# Antibody Fv designs against a Bacteriovorax histidine kinase

Target, a Bacteriovorax histidine kinase (possibly a single domain): MTTPIVPTIEELASGERKFLHDIANHIVVAHGMSSFVHRSLKENKPIEAKDIDRLERAIEAINKMTALLKERRTFLHTFTE

Starting Fv, numbered sequentially along each chain: VH: EVQLVESGGGLVQPGGSLRLSCATSGFNFSKFDMSWVRQPPGKALEWLGFIRSKADGDTTEYSASVKGRFSISRDNSQSILYLQMNTLRAEDSATYYCARGMLHNPNMEYWGQGTSVTVSS VL: DIVMTQSPSSLAVSAGEKVTMSCKSSQSLYFPDMGLNLLAWYQQKPGQSPKLLIYWADFQDSGVPDRFTGSGSGTDFTLTINGVQAEDLAVYYCKQDLSKITFGGGTKLELK

The structures and binding effects given here are computed predictions, not measurements.

## CDR-L1 and neighbouring loops

Once VL D33→S, L36→V and Q60→I are introduced, the Fv becomes a much weaker predicted binder. In the baseline, the best design so far, VL D33 hydrogen-bonds to target N25, L36 packs against target M33, and Q60 forms a backbone hydrogen bond with target R39. Shorter side chains may fall short of N25 and M33, but the mutant has no reliable pose to confirm this.

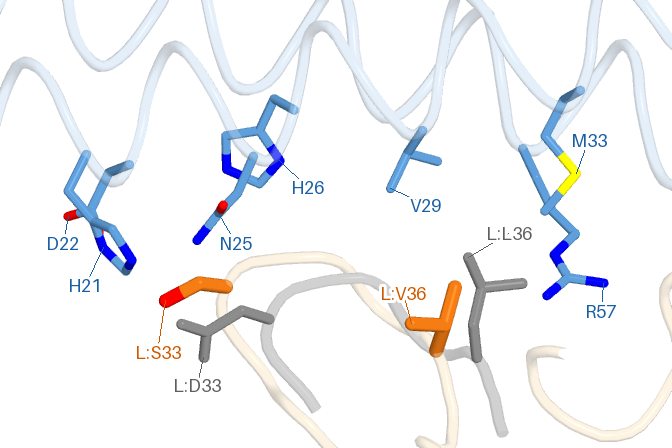
VL D33→S and L36→V near target D22, N25 and M33, with old side chains gray, new ones orange and target residues blue. Dashes in these pictures mark polar contacts in a single prediction; some don't hold up in repeat predictions, and the text doesn't count them.

With VH L103→F, VL G35→L and VL Q60→R, the modelled association seems to deteriorate sharply. VH L103 only grazes target H31 in the baseline, and the backbone of VL G35 bonds to target R57. All three replacements add bulk, but without a dependable pose none can be singled out.

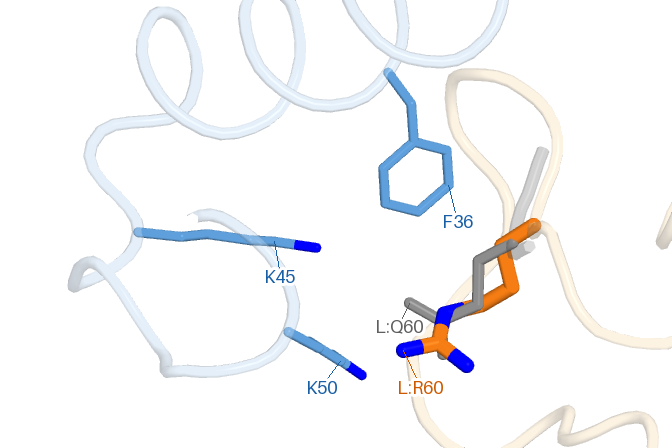
VL Q60→R near target F36, K45 and K50.

In the presence of VL D33→I, G35→E and L36→T, predicted binding appears greatly diminished. The new contacts are uncertain. Isoleucine cannot form a side-chain hydrogen bond to target N25, and threonine offers target M33 less nonpolar surface than leucine does.

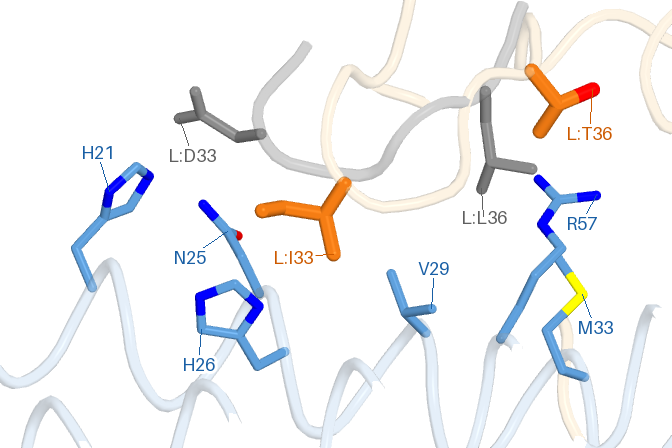
VL D33→I and L36→T near target N25, V29 and M33.

Our model estimates that VL D33→G, Y55→D and S62→H together reduce binding severely. The baseline's framework residue VL Y55 brushes target F36 and R39, while VL S62 rests against R39. Glycine at 33 removes a possible repulsion from target D22, but also the side chain that meets N25. No convincing pose emerges.

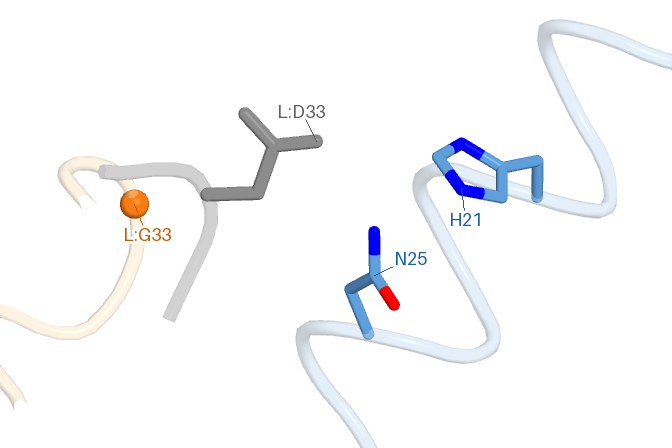
VL D33→G overlaid on the baseline pose, near target H21 and N25.

## CDR-L2 and target R39

For VL Q60→I, D61→Q and S62→Q, the computed effect on binding is strongly unfavorable. All three original residues adjoin target R39, though D61 only lightly. The mutant cannot be placed with confidence. Losing an acid and enlarging the serine may both suit this arginine poorly.

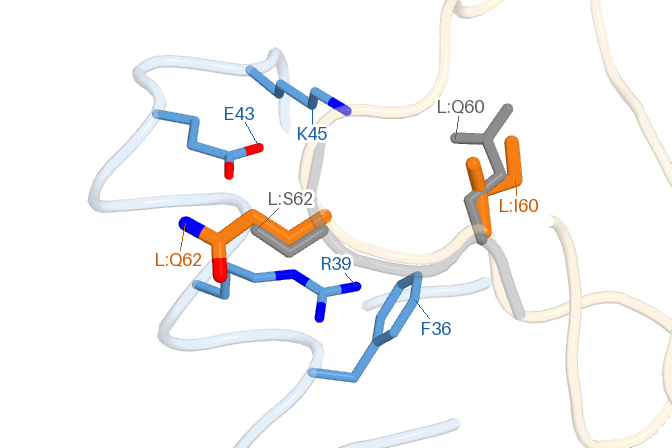
VL Q60→I and S62→Q overlaid on the baseline pose, near target F36, R39 and K45.

In the mutant with VL L36→F, Q60→E and S62→P, predicted recognition of the target is far poorer. Glutamate might be expected to complement target R39, yet no reliable pose forms. Proline could distort CDR-L2, or phenylalanine could crowd target M33.

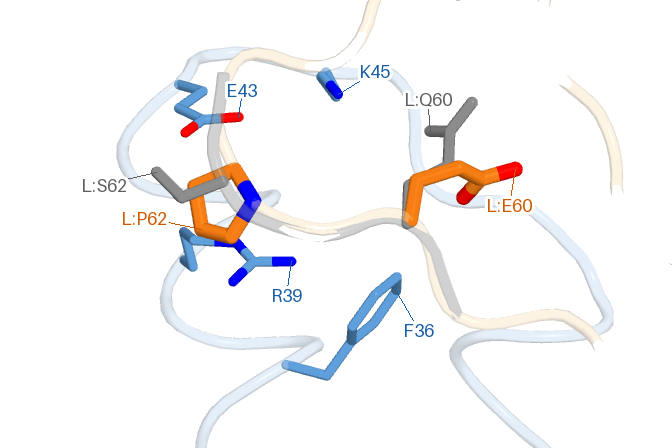
VL Q60→E and S62→P overlaid on the baseline pose, near target R39, E43 and K45.

Once VH L103→P, VL Y55→E and VL S62→F are in place, the Fv is predicted to bind far more weakly. The light contacts with target H31 and F36 at stake hardly explain so large a loss, and the new pose is unresolved. Proline may reshape CDR-H3, or the ring at VL 62 may not fit beside target R39.

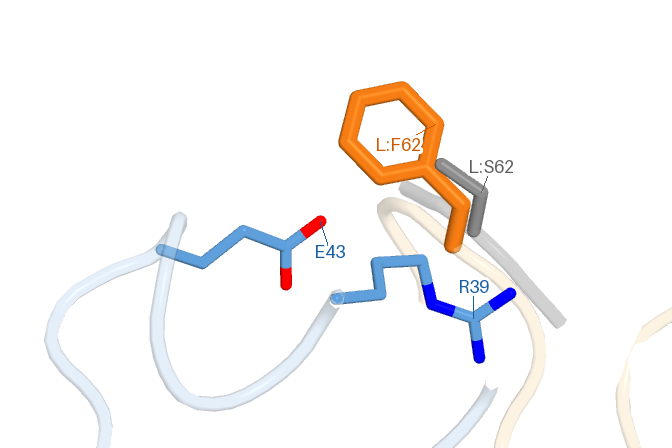
VL S62→F overlaid on the baseline pose, near target R39 and E43.

## The helical face around target V28, M33 and F36

With VL G35→L, D58→G and F59→L, the computed association seems to worsen greatly. Baseline VL D58 forms salt bridges with target K50 and R54, and VL F59 packs against target M33, F36 and R54. The mutant, whose placement is uncertain, gives up both the charge and the flat ring, plausibly weakening adjacent anchors at once.

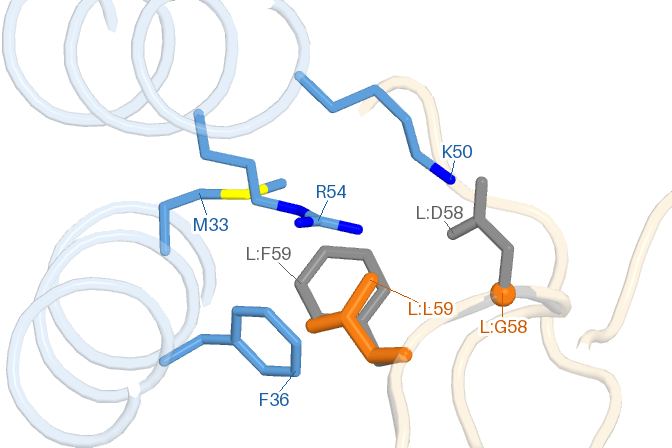
VL D58→G and F59→L overlaid on the baseline pose, near target M33, F36, K50 and R54.

In the presence of VL W56→D, D61→H and S62→Y, modelled binding appears much reduced, with no trustworthy pose. VL W56 normally covers target V28 and G32, where glycine leaves room for a broad ring. A small, charged aspartate is probably a poor substitute, although the replacements near target R39 may also contribute.

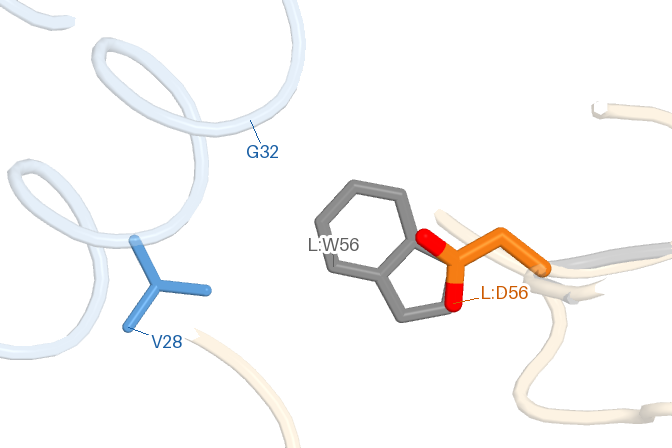
VL W56→D overlaid on the baseline pose, near target V28 and G32.

The model estimates that VL D33→F, F59→W and S62→R cut binding sharply. The new contacts are unresolved. The mutant loses a polar partner for target N25, enlarges the ring against target M33 and F36, and brings a positive charge toward target R39. Any of these could be costly.

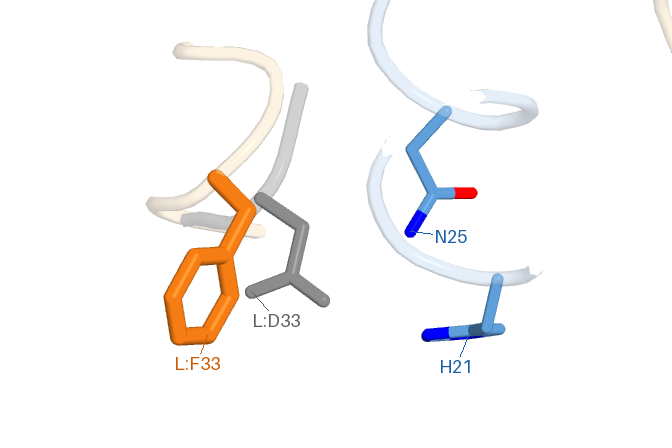
VL D33→F overlaid on the baseline pose, near target H21 and N25.

The predicted effect of VL D33→N, Y55→H and F59→L on binding is highly unfavorable, again without a credible pose. These are milder replacements, and asparagine could still hydrogen-bond to target N25. F59→L recurs from an earlier weak mutant, which suggests that the fit against target M33 and F36 matters but does not isolate it.

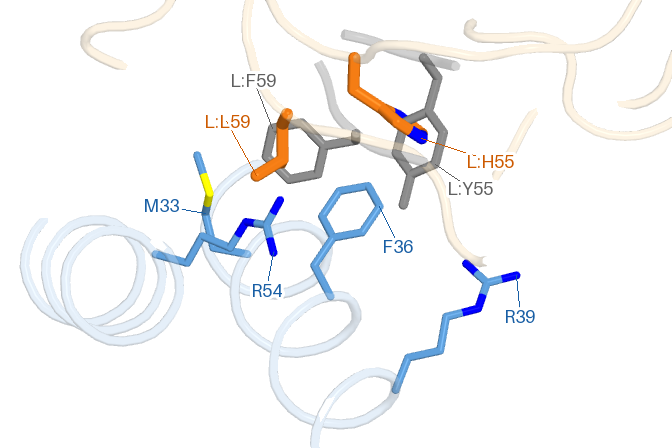
VL Y55→H and F59→L near target M33, F36, R39 and R54.

## The loops facing target R57, R39 and H31

In the mutant with VL M34→T, G35→K and Q60→R, predicted recognition is better, and this design becomes the baseline. VL T34 keeps methionine's packing on target N25 and V29 but no longer reaches V28. The backbone hydrogen bonds survive, from VL 34 and 35 to target R57 and from VL 60 to target R39, which may explain why new side chains are tolerated there. VL K35 even sits near the like-charged target K64.

VL D61 now forms a salt bridge with R39, a possible source of the gain, while VL L36 touches M33 only lightly. Q60→R also appeared in a much weaker mutant, so its own contribution is unknown.

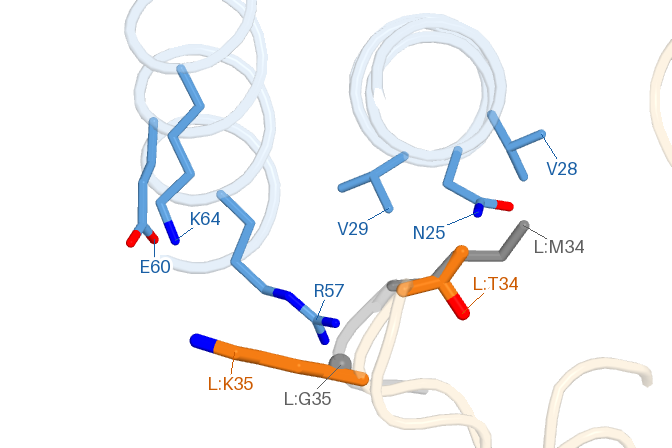
VL M34→T and G35→K near target N25, V29, R57 and K64.

Once VL T34→Q, F59→Y and D61→W are added to this baseline, the Fv becomes a far weaker predicted binder, and its pose is uncertain. Glutamine may fit target V29 less well than threonine, and tyrosine adds a hydroxyl near target M33 and F36. Tryptophan puts considerable bulk in place of the salt bridge to target R39.

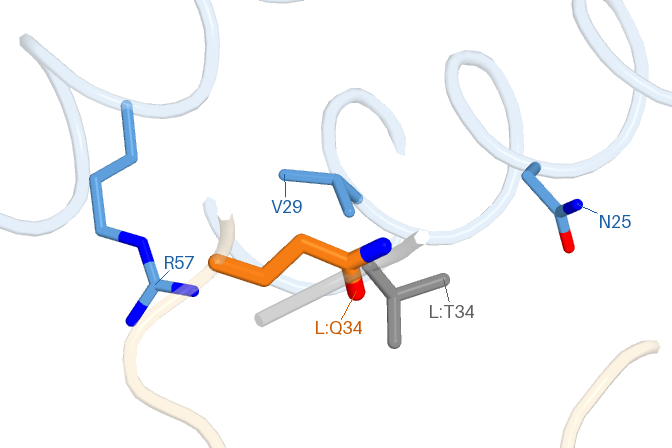
VL T34→Q overlaid on the baseline pose, near target N25, V29 and R57.

With VH L103→Q, VL F31→Y and VL D61→G, the modelled association seems to improve, and all three carry into the baseline. VH Q103 packs against target H31, which leucine only skimmed. VL Y31 keeps a faint contact with target N25 and adds one with H21. Polar groups may suit these histidines, though the credit cannot be divided. VL G61 loses the salt bridge to target R39, so that bridge appears dispensable.

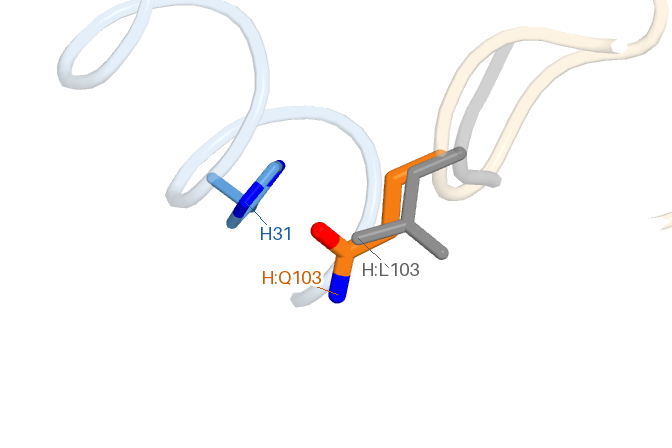
VH L103→Q beside target H31.

In the presence of VL T34→D, L36→I and F59→H, predicted binding appears greatly diminished, and the baseline stands. No reliable pose shows why. Aspartate would put a charge against target V29, and histidine would offer target M33 and F36 a smaller, more polar ring. VL L36 makes only slight contacts by this stage.

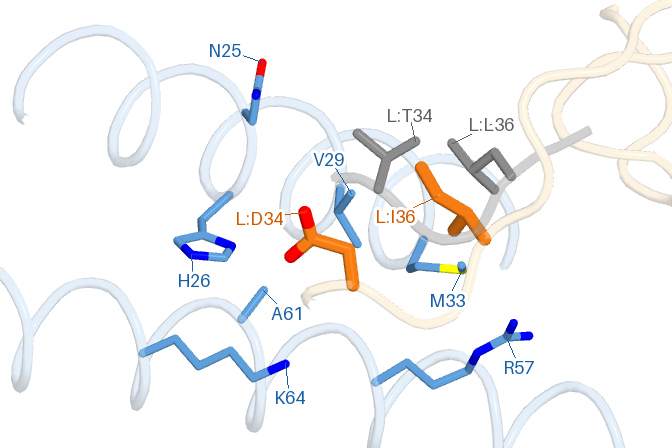
VL T34→D and L36→I near target N25, V29, M33 and R57.

## The interface as a whole

The best design carries VH L103→Q and VL F31→Y, M34→T, G35→K, Q60→R and D61→G. It is predicted to bind far better than the starting Fv, with moderate confidence in the interface.

Final Fv: VH: EVQLVESGGGLVQPGGSLRLSCATSGFNFSKFDMSWVRQPPGKALEWLGFIRSKADGDTTEYSASVKGRFSISRDNSQSILYLQMNTLRAEDSATYYCARGMQHNPNMEYWGQGTSVTVSS VL: DIVMTQSPSSLAVSAGEKVTMSCKSSQSLYYPDTKLNLLAWYQQKPGQSPKLLIYWADFRGSGVPDRFTGSGSGTDFTLTINGVQAEDLAVYYCKQDLSKITFGGGTKLELK

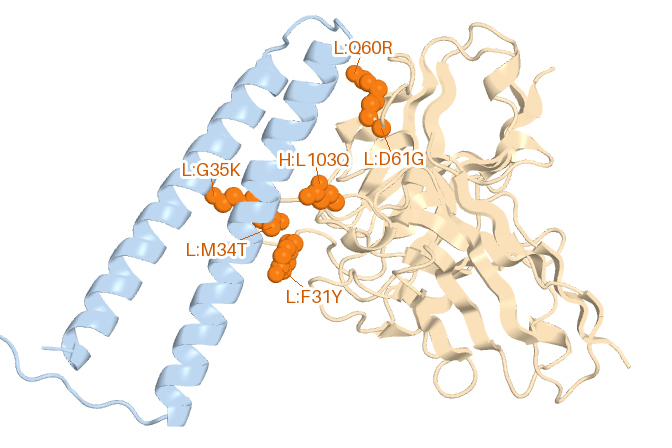
The final complex, with the target pale blue, the Fv pale orange and side chains that differ from the start as orange spheres.

The predictions favor ring side chains along the target's helical face: VL W56 over V28 and G32, VL F59 against M33, F36 and R54, and VH H104 against I27, V28 and H31, with the polar VH Q103 alongside. Acids supply the flanking contacts. In the final model, VL D33 hydrogen-bonds to target H21 and N25, VL D58 pairs with K50, and VL D66 pairs with K45. VH H104 and VL D66 remain untested by replacement.

There is more latitude where the backbone makes the hydrogen bond, at VL 34, 35 and 60. Threonine, lysine and arginine work together there in the model, although other combinations fare badly.

The predictions argue against replacing VL D33, L36, Y55 or F59, against bulk or proline at VL S62, and, on one mutant each, against stripping VL W56 or D58. Because every mutant combines three replacements, these cautions reflect patterns rather than isolated effects.